A tryptophan in a loop, preceded by a tyrosine and an arginine, is the most distinctive residue of the site considered here. The target is a DUF488 domain-containing protein, with the sequence MITTSYYAQEKKIKNPVAISQQKYRWGTKSREYKKLAPPMYLVDYWKKGSITVEQYTEEYYRVVLSKLNPQEVLDEIIRIFGDDATLLCFEKAGEFCHRRLVAEWIEKGTGVEVPELQF

The binder is a nanobody of 124 residues, which starts as QVQLVESGGGLVQPGGSLRLSCVASGFTVSSYSDAFMGWFRQAPGKEREGLSLINLNDPSDTSYSDSVKGRFTISRDNAKNTVYLQMNSLKPEDTAVYYCVAKLAYRGSLDDYWGQGTQVTVSS

Folding the sequences together gives this model.
């Protein structure tokens, strides 16, 4: 089952796959899937508080998700990383992050649930 | 504002030891989704090289570059906002400016904050 989580839980994650532009840290074990990474200008706007959750969501769909097919992305992740891949970004559980937008997008496009890991 | 102040650099003979300190201020760890401190170095004419990191939320979570593993130890003083680099078995190739770094994750961005650096010279 493909899942989501965040980098601070990386040591507890069997199969971590990073979906951010920036590397987590030197020595990370996460492999990368940058097709889902937001562009740095969007990250910068979010960091600075220059846009709302709604504006971020609209822009992320427009520049990243609308150019991709959710079934093809799901199939590619499983093929490259395995069916137990956990997609990681920086924000903690319960905070807004593009990983939950990806999870919703996959569920709506494929019917496959992509839950946030609980610890 | 984030401020990092290194100390403990100097001249030491090959095989000797030095302990670097970095005092951090101007941020609250709980305000960040993740927070690390650590050490990088830069020798003349070379790129900045990562040496060690410690997780500010889990001091047992440390990492080291292969070039210093077994010789250098990073630690944190829980009572102070300070990290240390204990450098043992120093070699001439360890000669560099040593920089403290804070790596703070906020709203999807991992930002680096740097100290001014402290010179370490390993020479006979």
């Amino acid at each position: 089952m493909i899942t989501t989580s965040y980098y601070a839980q990386e040591k507890k994650i069997k199969n971590p796959v990073a979906i951010s532009q920036q590397k987590y840290r030197w020595g990370t074990k996460s492999r990368e899937y940058k097709k889902l990474a937001p562009p740095m200008y969007l990250v910068d706007y979010w960091k600075k508080g220059s846009i709302t959750v709604e504006q971020y969501t609209e822009e992320y769909y427009r520049v990243v998700l609308s150019k991709l097919n959710p079934q093809e992305v799901l199939d590619e992740i499983i093929r490259i990383f395995g069916d137990d891949a956990t997609l990681l970004c920086f924000e903690k559980a319960g905070e807004f992050c593009h990983r939950r937008l990806v999870a919703e997008w996959i569920e709506k496009g494929t019917g496959v649930e992509v839950p946030e890991l609980q610890f | 504002q984030v401020q990092l102040v290194e100390s403990g650099g100097g001249l030491v003979q090959p095989g000797g030891s030095l302990r670097l300190s970095c005092v951090a201020s101007g941020f609250t760890v709980s305000s960040y989704s993740d927070a690390f401190m650590g050490w990088f170095r830069q020798a003349p004419g070379k790129e900045r090289e990562g040496l060690s990191l410690i997780n500010l939320n889990d001091p047992s979570d440390t990492s080291y570059s292969d070039s210093v593993k077994g010789r250098f130890t990073i630690s944190r003083d829980n009572a102070k906002n300070t990290v240390y680099l204990q450098m043992n078995s120093l070699k001439p190739e360890d000669t560099a400016v040593y920089y403290c770094v804070a790596k703070l994750a906020y709203r999807g961005s991992l930002d680096d904050y740097w100290g001014q650096g402290t010179q370490v010279t390993v020479s006979s």

All structures and binding effects described here are computed rather than measured. Residues are numbered sequentially along each chain, not by an antibody convention, and each candidate is compared with the parent sequence, the best design up to that point.

Swapping in D34V/A105I/D111Y is predicted to leave the nanobody a far weaker binder. In the parent sequence, Asp34 of CDR1 hydrogen-bonds to target Tyr24, while in CDR3 Ala105 rests on target Phe90 and Asp111 forms a salt bridge with target Lys47. The candidate cannot be placed reliably on the target. Losing both carboxylates may contribute, but the three effects cannot be separated.

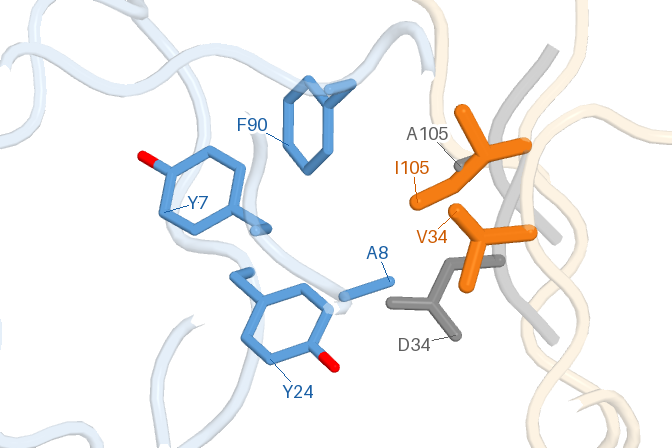
D34V and A105I near target Ala8, Tyr24 and Phe90, with old side chains in gray, new ones in orange and target residues in blue. The close-ups each come from a single predicted structure, whose polar contacts are dashed; the text goes by what most predictions agree on, which may be fewer bonds.

If we introduce Y32F/L53M/A105V, we expect looser binding. Met53 in CDR2 only grazes target Trp26, against which leucine was packed, and Phe32 gives up a marginal contact with target Lys92. Val105 still meets target Phe90, but binder Ser33 loses its hydrogen bond to that residue's backbone. Any of these changes could account for the decline.

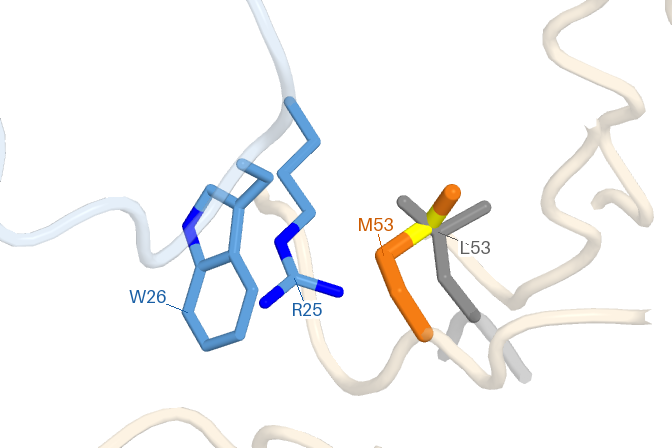
L53M beside target Arg25 and Trp26.

A105I, when placed alone in the parent sequence, shifts predicted binding unfavorably. Isoleucine reaches target Tyr24 as well as Phe90, yet CDR1 is disturbed: Ser33 trades its hydrogen bond to target Phe90 and its packing on Lys92 for a backbone hydrogen bond to that lysine, and Asp34 leaves target Ala8. The added bulk seems to displace neighboring contacts.

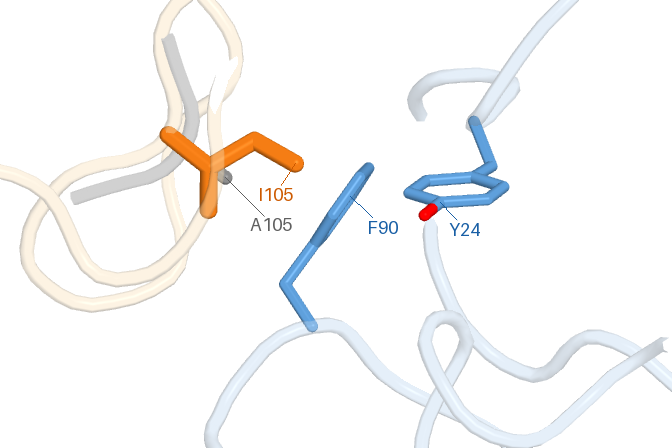
A105I with target Tyr24 and Phe90.

The candidate A35V/K103G/D112Y is, by prediction, probably a better binder, and it becomes the parent sequence. None of the replaced residues touched the target steadily. Tyr112 now brushes target Tyr24, Arg25 and Trp26, and binder Leu53 gains packing on Arg25, although binder Phe36 loses Tyr24 and Asp61 loses its salt bridge to target Lys11. An aromatic ring plausibly suits this loop, but Val35 and Gly103 could equally help by reshaping the binder.

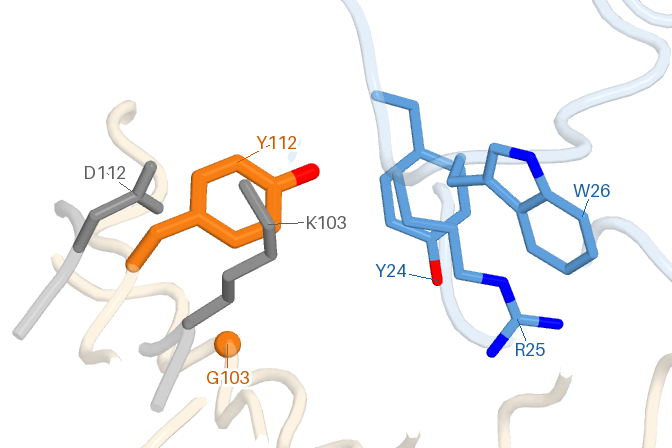
D112Y and K103G near target Tyr24, Arg25 and Trp26.

A105I in this new background: a far worse binder in the model. Isoleucine again spans target Tyr24 and Phe90, while binder Asp34 stops packing on Tyr24. New hydrogen bonds from binder Ser33 to target Lys92 and Glu95 do not compensate. Crowding remains a reasonable inference, though the contacts do not explain the size of the loss.

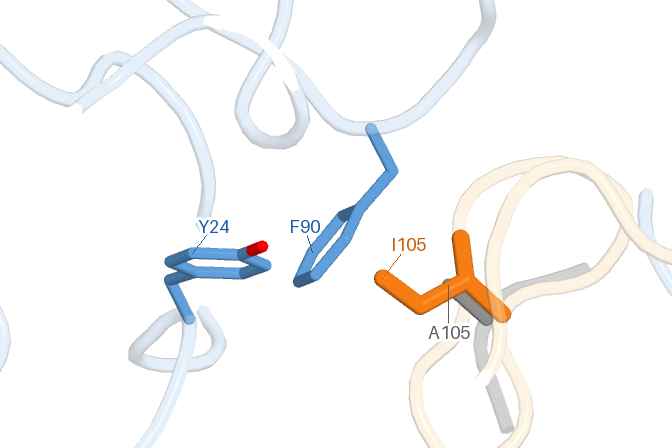
A105I beside target Tyr24 and Phe90.

Swapping in N55D is expected to make the nanobody a stronger binder, and the mutation is carried forward. Asn55 in CDR2 had no stable contact, whereas aspartate lightly touches target Arg25, suggesting a favorable attraction between opposite charges. Binder Phe36 also gains packing on target Tyr24 and Trp26, and Ser33 bonds to target Glu95, while framework Ser65 leaves Trp26.

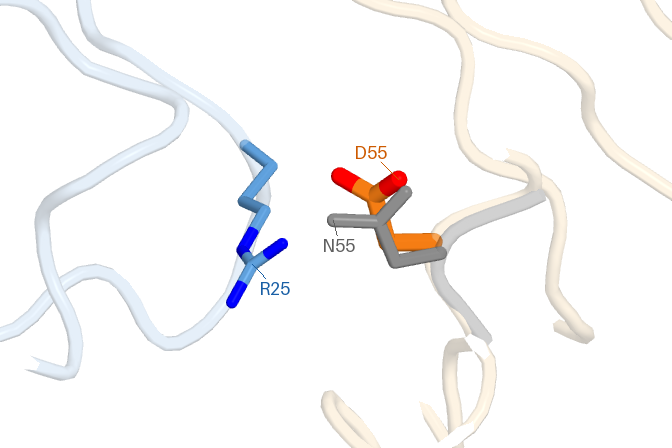
N55D next to target Arg25.

If we introduce D34F/D61A/L110W, the prediction is much looser binding. The mutations remove the hydrogen bond from Asp34 to target Tyr24 and the salt bridge from Asp61 to target Arg25. They also enlarge Leu110, which lay against target Tyr24 and Phe90 with its backbone bonded to Gln22. No dependable complex emerges, so lost polar contacts and crowding remain conjectures.

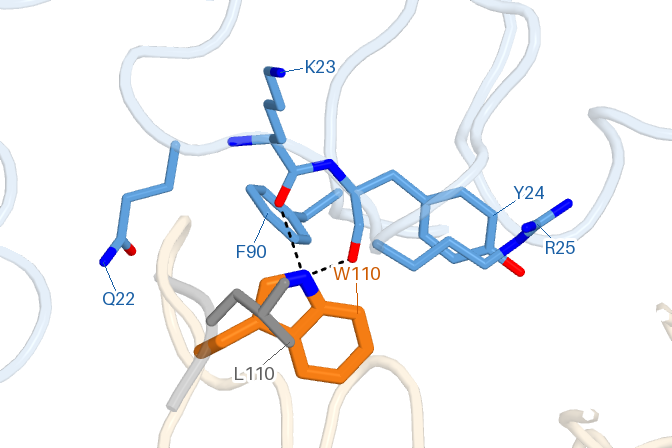
L110W among target Gln22, Tyr24, Arg25 and Phe90.

D58Y/D61Q/G108R, when placed in the parent sequence, shifts computed binding sharply for the worse. Asp58 had no steady partner, but Asp61 paired with target Arg25 and the backbone of Gly108 bonded to target Glu91. The candidate's position on the target is uncertain. CDR2 may miss its negative charge, or arginine may not fit where glycine sat.

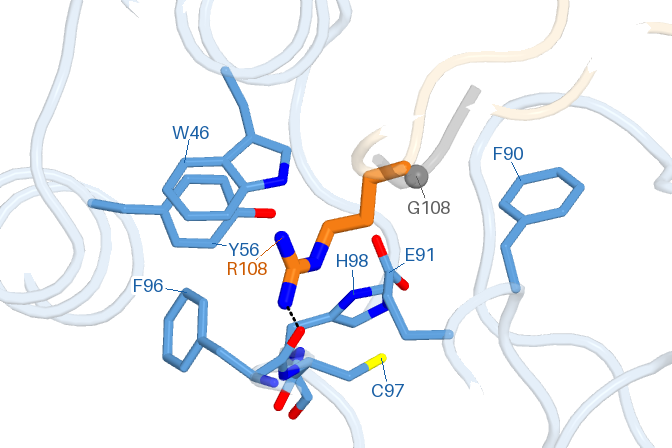
G108R with target Trp46, Phe90, Glu91 and His98.

The modelled verdict on Y112F is probably a worse binder. In the current parent sequence, Tyr112 lies against target Trp26, whereas phenylalanine merely skims target Tyr24. Since only the hydroxyl differs, it may help to position the ring, although no hydrogen bond from it to the target is seen.

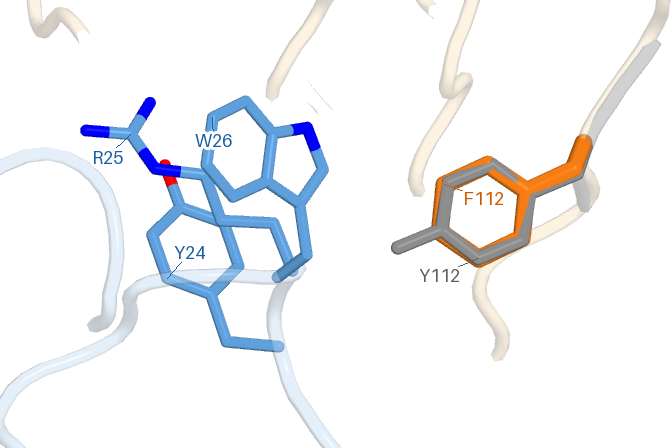
Y112F near target Tyr24, Arg25 and Trp26.

G108D: essentially no change in predicted binding, so glycine stays. Aspartate keeps the backbone hydrogen bond to target Glu91 and adds bonds to target His98 and the Phe90 backbone. It also brings its negative charge close to that of Glu91, and the repulsion may cancel the gains.

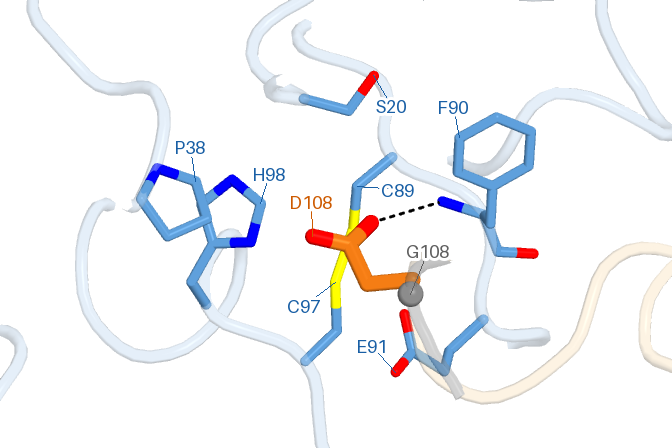
G108D among target Phe90, Glu91 and His98.

Swapping in S33T/D55Y/R107Y is predicted to give a much weaker binder. In the parent sequence, Ser33 bonds to target Glu95, Asp55 lies near target Arg25, and Arg107 rests on target Trp46 and Lys47 while bonding to the Trp46 backbone. All these interactions are put at risk, but without a credible bound structure no single mutation can be blamed.

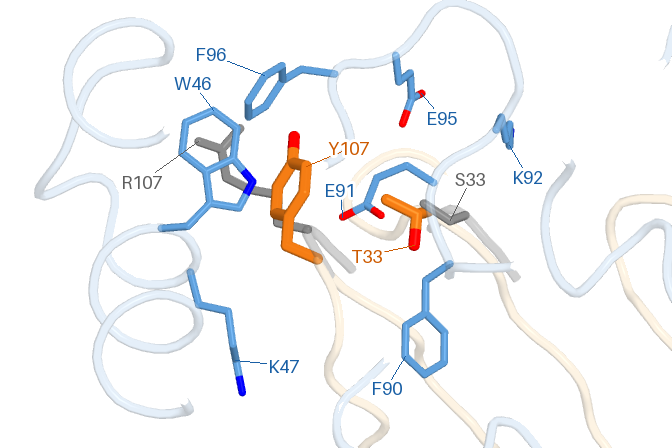
R107Y and S33T with target Trp46, Lys47, Lys92 and Glu95.

If we introduce D58W/Y106W/R107W, we expect far looser binding. Binder Trp58 and Trp106 make only glancing contacts. Trp107 preserves the packing on target Trp46 and Lys47 but lacks arginine's hydrogen bond to the backbone, and binder Ser109 loses its bond to target Gln22 while gaining one to Lys47. Aromatic bulk appears a poor substitute for arginine here, although that mutation is not isolated.

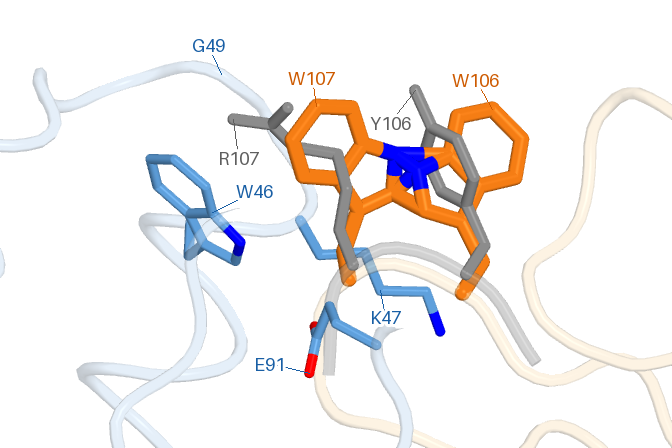
R107W and Y106W near target Trp46, Lys47, Gly49 and Glu91.

L53V, when placed in the parent sequence, shifts modelled binding favorably and is retained. Valine packs against target Arg25 and Trp26 just as leucine did, and binder Ser109 loses its hydrogen bond to target Gln22. The contacts do not explain the gain; perhaps a shorter, less flexible side chain fits the loop more easily.

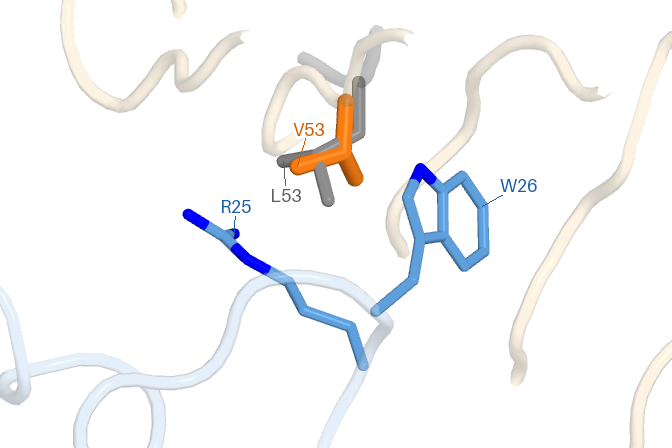
L53V beside target Arg25 and Trp26.

For D61A, computation indicates a probably worse binder. Alanine loses the salt bridge to target Arg25 and scarcely reaches target Lys11, on which aspartate packed. Binder Asp34 and Ser109 recover contacts with target Tyr24 and Gln22, respectively, without offsetting this, which suggests that the carboxylate matters beside these basic residues.

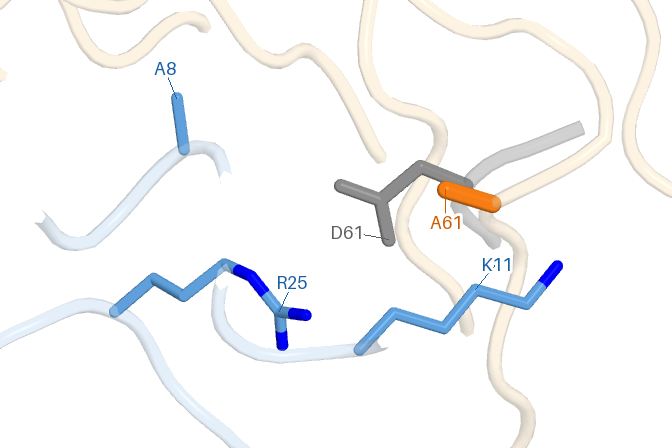
D61A with target Ala8, Lys11 and Arg25.

S60D: binding is predicted to stay about the same, and serine is kept. A faint contact with target Lys11 becomes a backbone hydrogen bond, but the new carboxylate forms no salt bridge. Extra negative charge in CDR2 seems to help only when suitably placed.

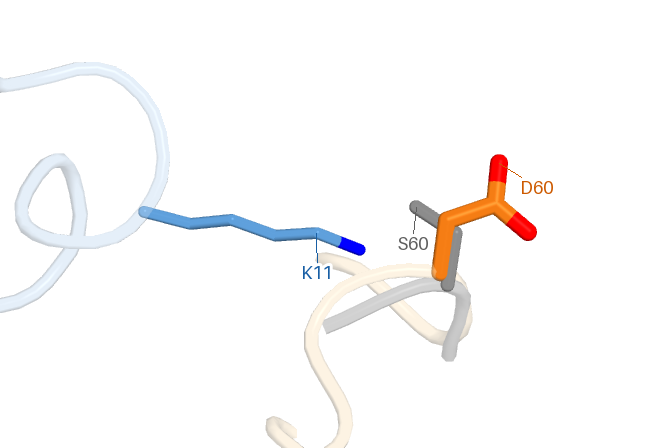
S60D next to target Lys11.

Swapping in F36L is expected to leave the nanobody a far weaker binder. Phe36 in CDR1 spans target Tyr24, Arg25 and Trp26, whereas leucine keeps the first two and loses the tryptophan. A backbone hydrogen bond gained between binder Ser60 and target Lys11 does not make up for it. The broad, flat ring is probably needed to cover this loop.

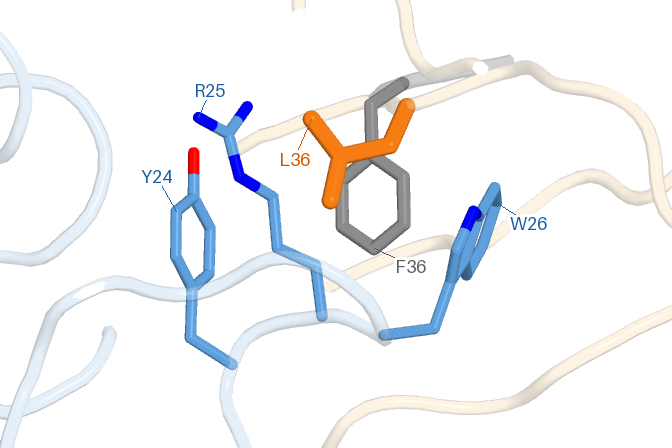
F36L beside target Tyr24, Arg25 and Trp26.

The best design overall carries A35V/L53V/N55D/K103G/D112Y. It is predicted to bind far better than the starting nanobody, with a confidently modelled interface, and its sequence is QVQLVESGGGLVQPGGSLRLSCVASGFTVSSYSDVFMGWFRQAPGKEREGLSVIDLNDPSDTSYSDSVKGRFTISRDNAKNTVYLQMNSLKPEDTAVYYCVAGLAYRGSLDYYWGQGTQVTVSS

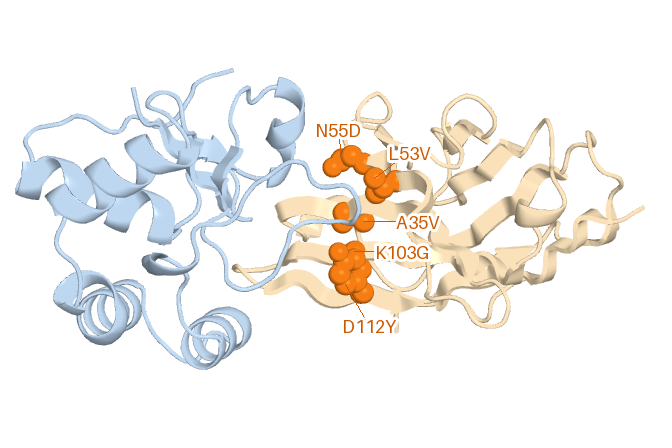
The final complex, with the target in pale blue, the binder in pale orange and the side chains that differ from the start as orange spheres.

The predictions favor a binder that surrounds target Trp26 with well-fitted side chains: aromatic Phe36, compact Val53 and tyrosine rather than phenylalanine at position 112, supported in the final model by Phe40 and Val101. They also favor acidic CDR2 residues facing target Arg25 and Lys11. Single mutations support Asp55 and Asp61, and Asp58 pairs with Lys11 in the final complex. Against target Phe90, binder position 105 is best left as alanine.

The rest of the modelled interface rests largely on binder Ser33 and Asp34 bonding to target Glu95 and Tyr24, binder Arg107 and Asp111 engaging target Trp46 and Lys47, and the backbones of binder Gly108 and Leu110 bonding to target Glu91 and Gln22. Apart from Gly108, these were changed only in combination, so their individual weights are uncertain. The predictions argue against adding bulk at position 105, removing the ring at 36 or the charge at 61, and replacing several polar contacts at once with large hydrophobic side chains.